Side-chain swaps in a minibinder against a RelE/ParE family toxin

The target was a type II toxin-antitoxin system RelE/ParE family toxin from Bacteroidota.

Target sequence: MKLKWTPTARKTYFSVLDYLYENWTEKEMRSFVDKVEHVLISIKENPFLFESSVKMKNIRKCTITPQNKLFYRVKPRKKEIHLIMFWDNRRNPIKLKY

Starting binder sequence: MDKKVKSLLKGGIQAIKNYEKAIKAAGFSKKKIKRVKKKVKKMKKDFLKALKKKAKKPKNKKLKNKAVYLYFRFRAPAFVLATDQSD

Structure prediction before any mutation:
């Protein structure tokens, strides 16, 4: 299946990385980046591996670390996987839409 | 060269090899493969330049933290370029 990075997914991925640099350590940065890369390989091999969000149609939620989620959408007819957003619960407790 | 800086350089080289493998496995067109490889090569050159500049300065904990940042701010965008099939 084709993996597609939305602009929001790119922006939020880099934003989490910058947050980890400013507020945490190299260990957290490395763990986050390593796990993101492993998770995306797994999602590409099995798009339905992670649970579906009951709140949002066709959105799946992957826990990358206890603090970090990845939201993505599977479009089976197009054979596409759309990365939607990375989210870290430590940065801003604004209500999550997804 | 500082031991930490050498480690980051080795890690960067390995990340590039992994991304080249991912690009090949992704089934990109020949034109897209060439375009993505050119962008990653430029990012590698810029990262190595910046890291060599940091390696020439006195040992400084803030400078080592900056090198870690530069490494991940190279690695993350390179992975995005190597895996994005949005065309």
């Amino acid at each position: 299946m084709k993996l597609k990075w939305t602009p929001t997914a790119r922006k939020t991925y880099f934003s989490v990385l910058d947050y980890l640099y400013e507020n945490w350590t190299e260990k957290e940065m490395r763990s986050f980046v390593d796990k993101v890369e492993h998770v995306l390989i797994s999602i590409k091999e099995n798009p339905f591996l992670f649970e579906s969000s009951v709140k949002m149609k066709n959105i799946r939620k992957c826990t990358i670390t206890p603090q970090n989620k990845l939201f993505y959408r599977v479009k089976p007819r197009k054979k596409e996987i759309h990365l939607i957003m990375f989210w870290d619960n430590r940065r801003n407790p604004i209500k999550l839409k997804y | 060269m500082d031991k930490k800086v050498k480690s980051l350089l080795k890690g960067g080289i390995q990340a590039i090899k992994n991304y080249e493998k991912a690009i090949k496995a992704a089934g990109f067109s020949k034109k897209k493969i060439k375009r993505v490889k050119k962008k990653v090569k430029k990012m590698k050159k810029d990262f190595l330049k910046a890291l060599k500049k940091k390696a020439k300065k006195p040992k400084n904990k803030k400078l080592k933290n900056k090198a870690v940042y530069l490494y991940f701010r190279f690695r993350a965008p390179a992975f995005v370029l190597a895996t994005d099939q949005s065309d």

All structures and binding effects described here were predicted by computation, and none was measured.

1. The starting binder served as the first template, and Y69D+R75K altered its third helix. Tyr69 had hydrogen-bonded to target Asp18 and rested against Tyr21, while Arg75 had lain over target Val33, near Arg30, forming salt bridges with Asp34 and Glu37. The candidate was predicted to bind much more weakly and was dropped. It could not be placed reliably on the target. A carboxylate facing Asp18 was plausibly repelled, although neither swap was tested alone.

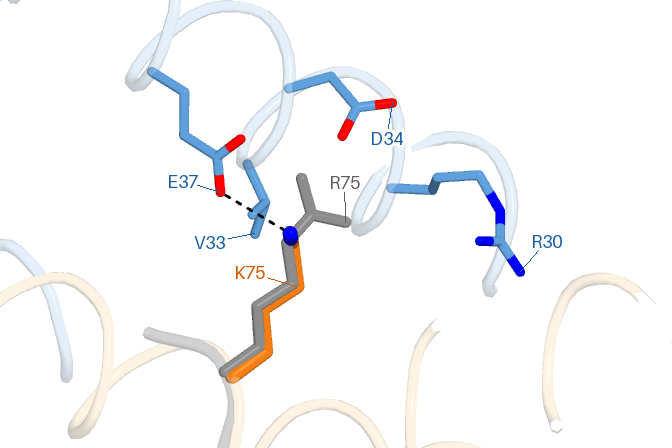
R75K beside target Arg30, Val33, Asp34 and Glu37, with the old side chain gray, the new one orange and target residues blue. Only one of the repeated predictions is pictured each time, with dashes for its possible hydrogen bonds; the text goes by what most predictions agree on, which may be fewer bonds.

2. V68Y+R75A enlarged a third-helix valine that had touched target Glu26 and shortened the arginine paired with Asp34 and Glu37. The result was a predicted loss, and the template stood. No dependable binding geometry emerged, so crowding by tyrosine and the removal of a long polar side chain both remained possible causes.

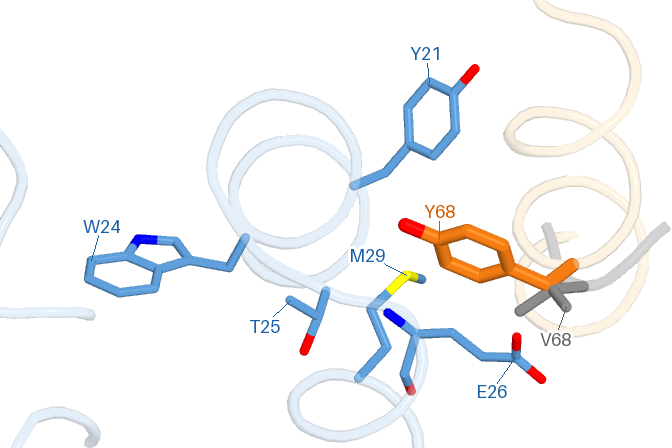
V68Y among target Tyr21, Trp24, Thr25, Glu26 and Met29.

3. R75W changed only the arginine that reached across target Val33 to Asp34 and Glu37. The swap was predicted to be deleterious and was not kept. The arrangement of the complex was uncertain, but a bulky, rigid indole probably suited this largely charged patch poorly.

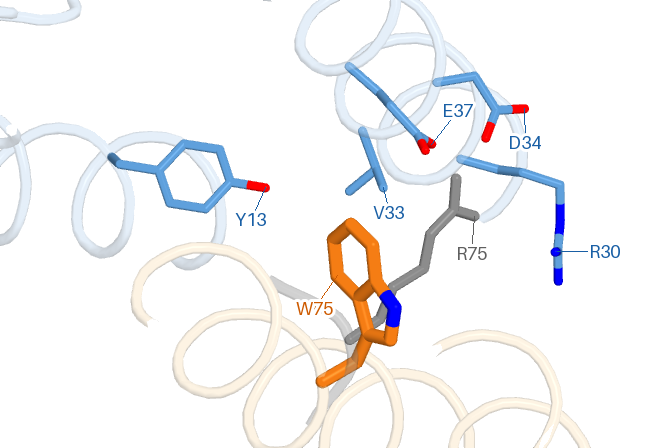
R75W with target Tyr13, Arg30, Val33, Asp34 and Glu37.

4. V68S put a small polar residue where valine had leaned on target Glu26. Predicted binding was essentially unchanged, and the template retained valine. Ser68 still touched Glu26 and added a hydrogen bond to it, which may have offset the lost nonpolar surface in this setting.

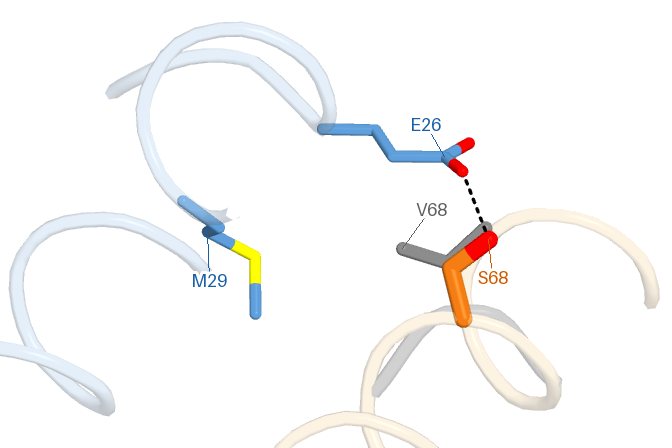
V68S next to target Glu26 and Met29.

5. F72I replaced a third-helix ring that had nestled among target Leu17, Met29, Arg30 and Val33. This candidate was predicted to bind more weakly and was set aside. Ile72 reached Leu17 and Met29 but no longer Arg30 or Val33, suggesting that a shorter, branched side chain could not cover the site despite being hydrophobic.

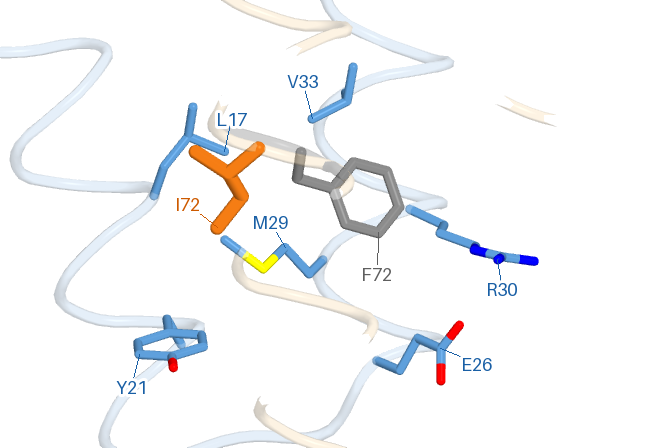
F72I amid target Leu17, Met29, Arg30 and Val33.

6. Q85V lay in the binder's terminal loop. Gln85 had touched target Lys2 and hydrogen-bonded to Lys44 and the Leu3 backbone, while its own backbone also paired with Leu3. A large predicted gain made this candidate the new template. Val85 gave up the side-chain hydrogen bonds, kept the backbone pairing and lay against both Lys2 and Leu3. Valine favors extended conformations and may have steadied this strand-like association. Elsewhere, binder Lys64 engaged target Tyr21 and Glu22, while binder Val80 lost contact with target Phe14.

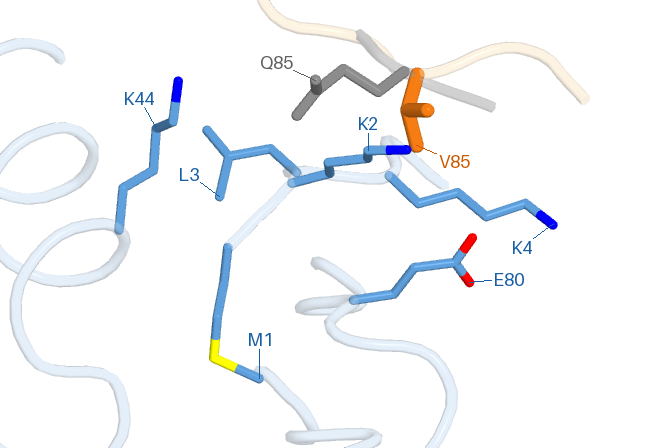
Q85V alongside target Lys2, Leu3, Lys4 and Lys44.

7. F79R+T83Y altered the far end of the third helix, where Phe79 had sat against target Trp5, Glu37 and Leu40, and Thr83 had hydrogen-bonded to Trp5. The pair was predicted to be strongly deleterious and was discarded. Neither new residue held a persistent contact, and binder Tyr69, Phe72 and Val80 each lost some packing. A charge in a mostly nonpolar site, the bulk of tyrosine, or both may have loosened the helix's fit.

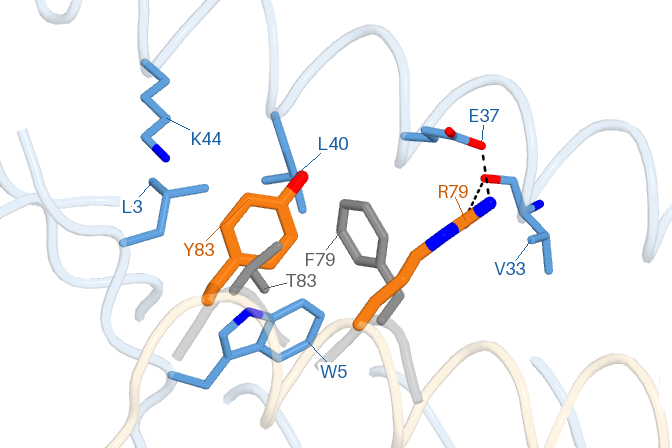
F79R+T83Y with target Leu3, Trp5, Glu37, Leu40 and Lys44.

8. D87E lengthened the binder's last residue, which had only grazed target Lys4. The swap was predicted to be neutral, leaving the template in place. Glu87 found no lasting partner, and the salt bridge from binder Lys64 to target Glu22 disappeared. The terminal side chain probably contributed little at either length.

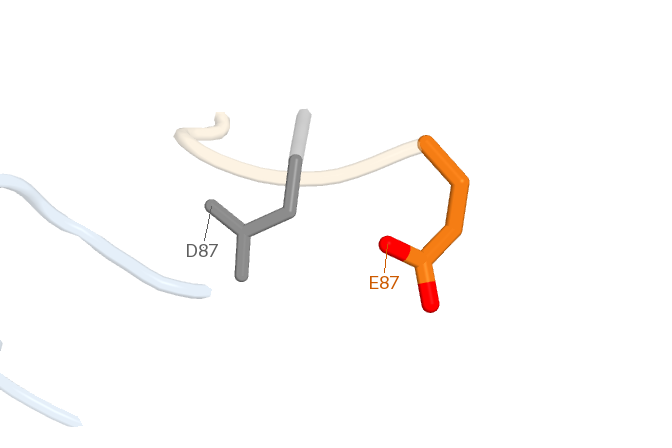
D87E, with the old binder laid onto the new pose and no target residue near enough to draw.

9. F72D+D84I removed the ring beside target Leu17, Met29, Arg30 and Val33, together with a loop aspartate that had bonded to the target's Trp5 backbone and Arg10 side chain. The predicted loss was large, and neither swap was kept. The binder had no well-defined placement. Burying a carboxylate and removing the loop's polar anchor could each have been costly.

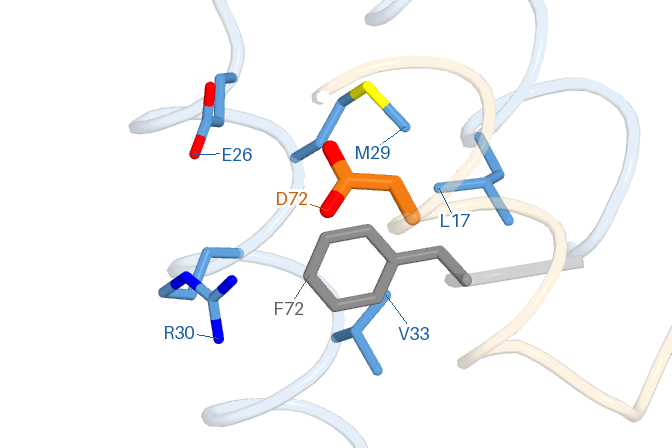
F72D laid onto the earlier design's pose, near target Leu17, Glu26, Met29, Arg30 and Val33.

10. A76I+F79L exchanged hydrophobic residues on neighboring turns of the third helix. Ala76 had fitted against target Tyr13 and Phe14, and Phe79 against Trp5, Glu37 and Leu40. Much weaker binding was predicted, so the template stayed. The complex was too uncertain for contacts to be assigned. Isoleucine may have overfilled a tight space, or leucine may have underfilled that of the ring.

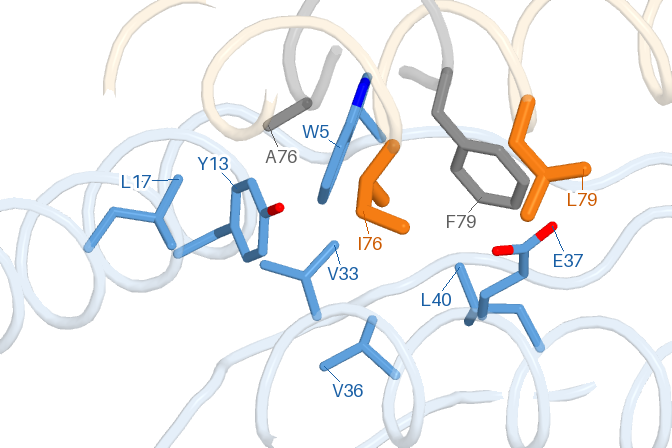
A76I+F79L facing target Trp5, Tyr13, Leu17, Glu37 and Leu40.

11. V68S was tried again, now on the template carrying Val85, where Val68 still touched target Glu26. This time it produced a large predicted loss and was rejected. Ser68 met Glu26 without the hydrogen bond seen in candidate 4. Binder Lys4 paired with Glu26, binder Val80 regained target Phe14, and binder Arg75 was no longer near target Arg30. These contacts did not explain so large a loss, but the swap's effect evidently depended on its background.

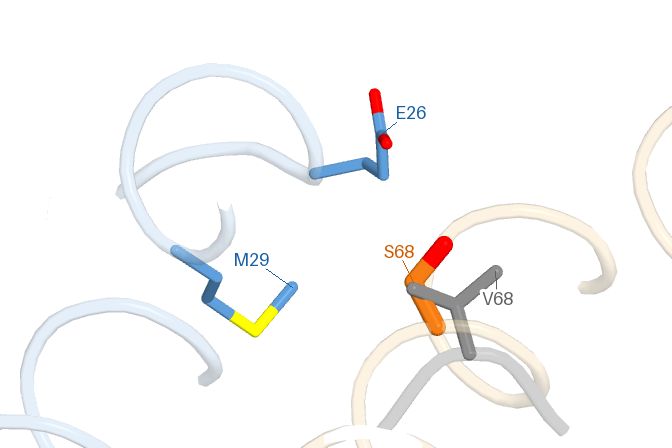
V68S beside target Glu26 and Met29.

12. F72W enlarged the ring lying among target Leu17, Met29, Arg30 and Val33. The candidate was predicted to bind far more weakly, and phenylalanine remained. Trp72 lost Leu17 while keeping the other partners, and binder Lys64 parted from target Tyr21 and Glu22. The larger ring probably could not seat itself in the same way.

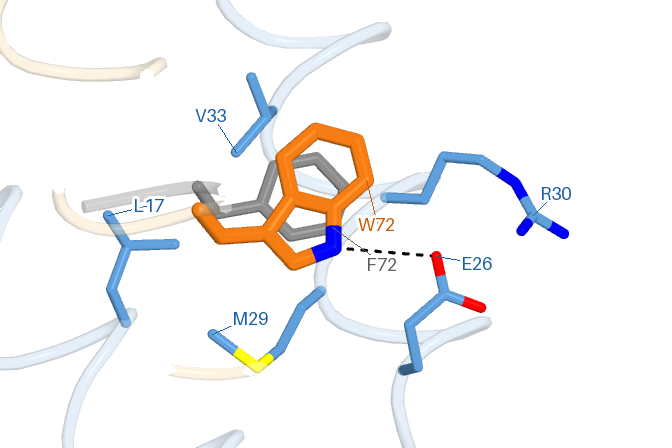
F72W surrounded by target Leu17, Glu26, Met29, Arg30 and Val33.

13. In Y69F+D87H, the first swap removed the hydroxyl from a tyrosine that had hydrogen-bonded to target Asp18 and touched Tyr21 and Met29. The second replaced the terminal aspartate that brushed target Lys4. Together they were predicted to be deleterious and were not carried forward. Phe69 preserved the packing without the hydrogen bond, His87 had no stable partner, and binder Lys64 lost its salt bridge to target Glu22. The missing hydroxyl was a plausible cause, though its effect was not isolated.

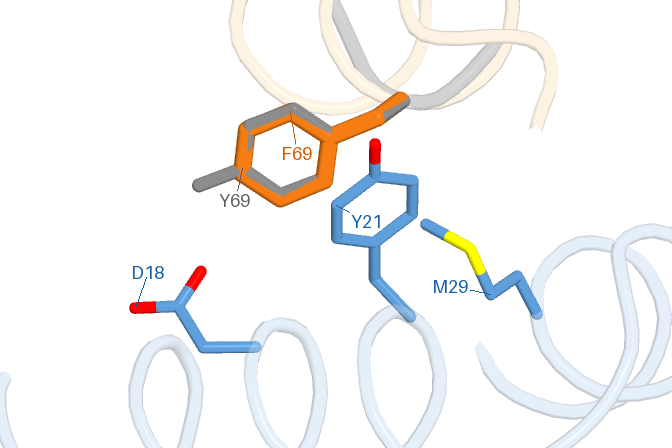
Y69F against target Asp18, Tyr21 and Met29.

14. K64Y+T83M changed both ends of the third helix's contact face. Lys64 had engaged target Tyr21 and Glu22, and Thr83 had hydrogen-bonded to target Trp5. A large predicted loss left the template unchanged. The binder shifted, bringing Tyr64 against target Glu26 and Met83 against Leu3, Leu40 and Lys44. Although other contacts also formed, binder Arg75, Ala76 and Phe79 lost target Val33, Phe14 and Trp5, respectively. The new packing apparently came at the expense of the central fit.

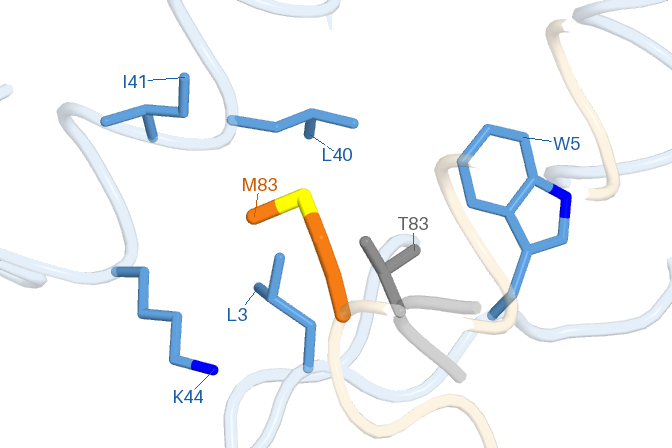
T83M near target Leu3, Trp5, Leu40, Ile41 and Lys44.

15. K54F+P77M replaced a second-helix lysine with no sustained target contact and a third-helix proline that had touched target Phe14. The candidate was predicted to bind much more tightly and became the template. Phe54 likewise made no sustained contact, and Met77 remained against Phe14. Binder Val80 regained Phe14, binder Lys4 paired with target Glu26 near Arg30, and binder Lys64 released target Tyr21 and Glu22. Proline lacks the amide hydrogen needed for regular helical bonding, so its removal may have improved the helix, although an indirect contribution from Phe54 could not be excluded.

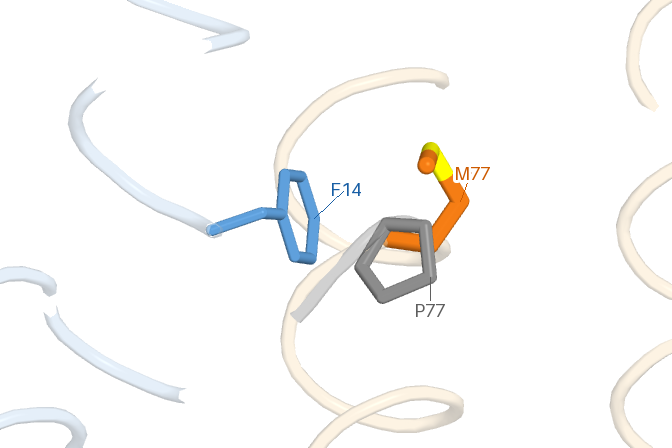
P77M against target Phe14.

16. K66Y replaced a third-helix lysine that had only skimmed target Tyr21. It was predicted to be neutral and was not adopted. Tyr66 made equally marginal contact, suggesting that the position was too peripheral for a ring to add useful packing.

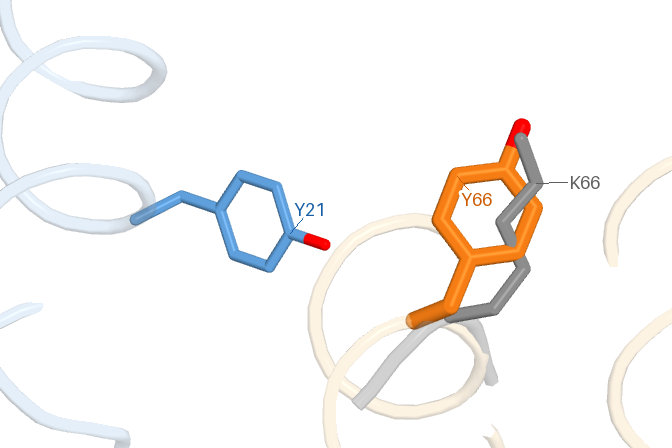
K66Y near target Tyr21.

17. R75Q removed the charge that had paired with target Asp34 and Glu37 while lying close to Arg30. Predicted binding hardly changed, and the template kept arginine. Gln75 hydrogen-bonded to Arg30 and Asp34 and still covered Val33. These bonds, with relief of like-charge repulsion, may have compensated for the salt bridges in a way that tryptophan could not.

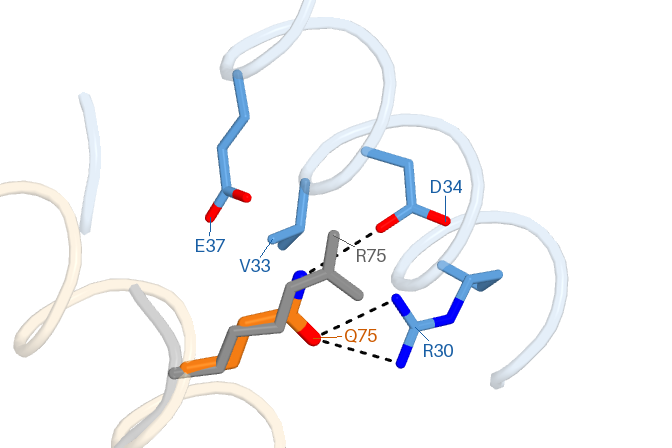
R75Q among target Arg30, Val33, Asp34 and Glu37.

18. F72Y added a hydroxyl to the ring that now touched target Leu17, Glu26, Met29, Arg30 and Val33. Neither a gain nor a loss was predicted, and the template stood. Tyr72 kept all those partners, while binder Lys4 and Arg75 no longer approached target Arg30. Unlike isoleucine or tryptophan, tyrosine apparently preserved the shape this site accommodated.

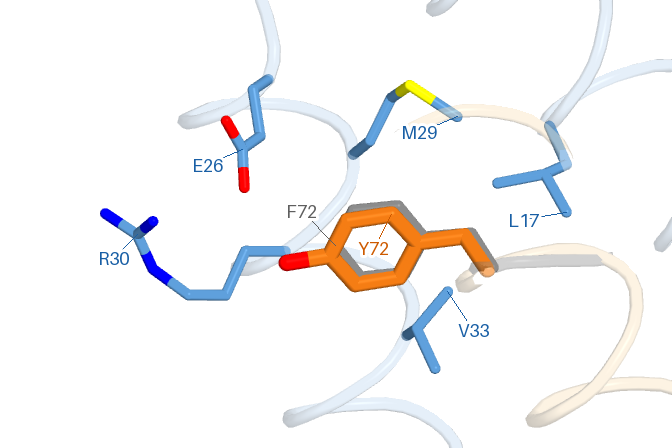
F72Y with target Leu17, Glu26, Met29, Arg30 and Val33.

19. V80M lengthened a third-helix residue that had contacted target Trp5, Arg10, Tyr13 and Phe14. The candidate was predicted to bind about as well as the template and did not replace it. Met80 lost Tyr13 but retained the rest, perhaps because its flexible side chain adapted to the surface.

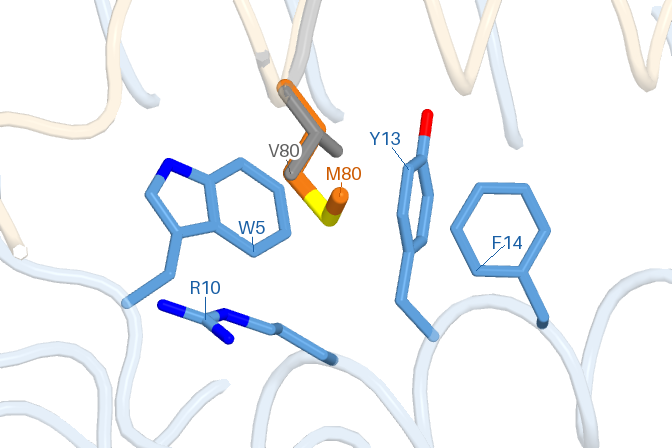
V80M beside target Trp5, Arg10, Tyr13 and Phe14.

The best design overall was candidate 15, which carried K54F+P77M+Q85V. It had a confidently modelled interface and was predicted to bind much more tightly than the starting binder.

Final binder sequence: MDKKVKSLLKGGIQAIKNYEKAIKAAGFSKKKIKRVKKKVKKMKKDFLKALKKFAKKPKNKKLKNKAVYLYFRFRAMAFVLATDVSD

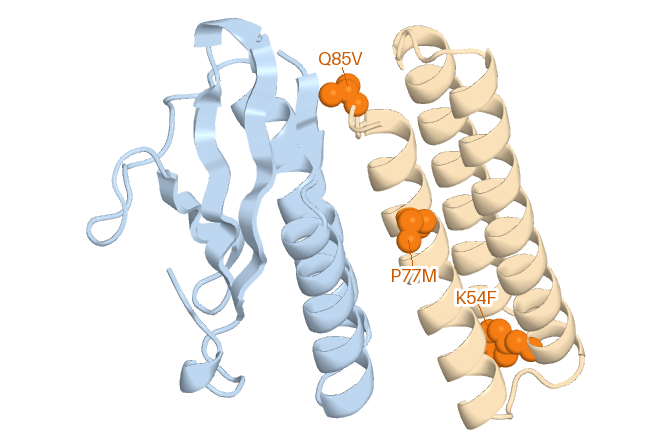
The final complex, with the target pale blue, the binder pale orange and the side chains of K54F+P77M+Q85V as orange spheres.

For this target, the predictions favored a helix laid along the target's helices, followed by a loop paired with its first strand. The nonpolar core comprised a single aromatic ring, phenylalanine or tyrosine, at binder position 72 against target Leu17, Met29 and Val33; small Ala76 against target Tyr13 and Phe14; Phe79 against target Trp5 and Leu40; and valine or methionine at 80. Around it, binder Tyr69 and Arg73 engaged target Asp18, arginine or glutamine at 75 met target Asp34, and binder Thr83 and Asp84 bonded to target Trp5, with Asp84 also reaching Arg10. The predicted gains came from valine at 85 beside target Leu3, and from methionine replacing proline at 77 together with phenylalanine at 54.

The predictions disfavored isoleucine or tryptophan at 72, tryptophan at 75 and, once Val85 was present, serine at 68. Acidic residues at 69 or 72, larger residues at 76 or 83, and replacement of Phe79 or Asp84 also appeared best avoided, although that evidence came only from paired swaps.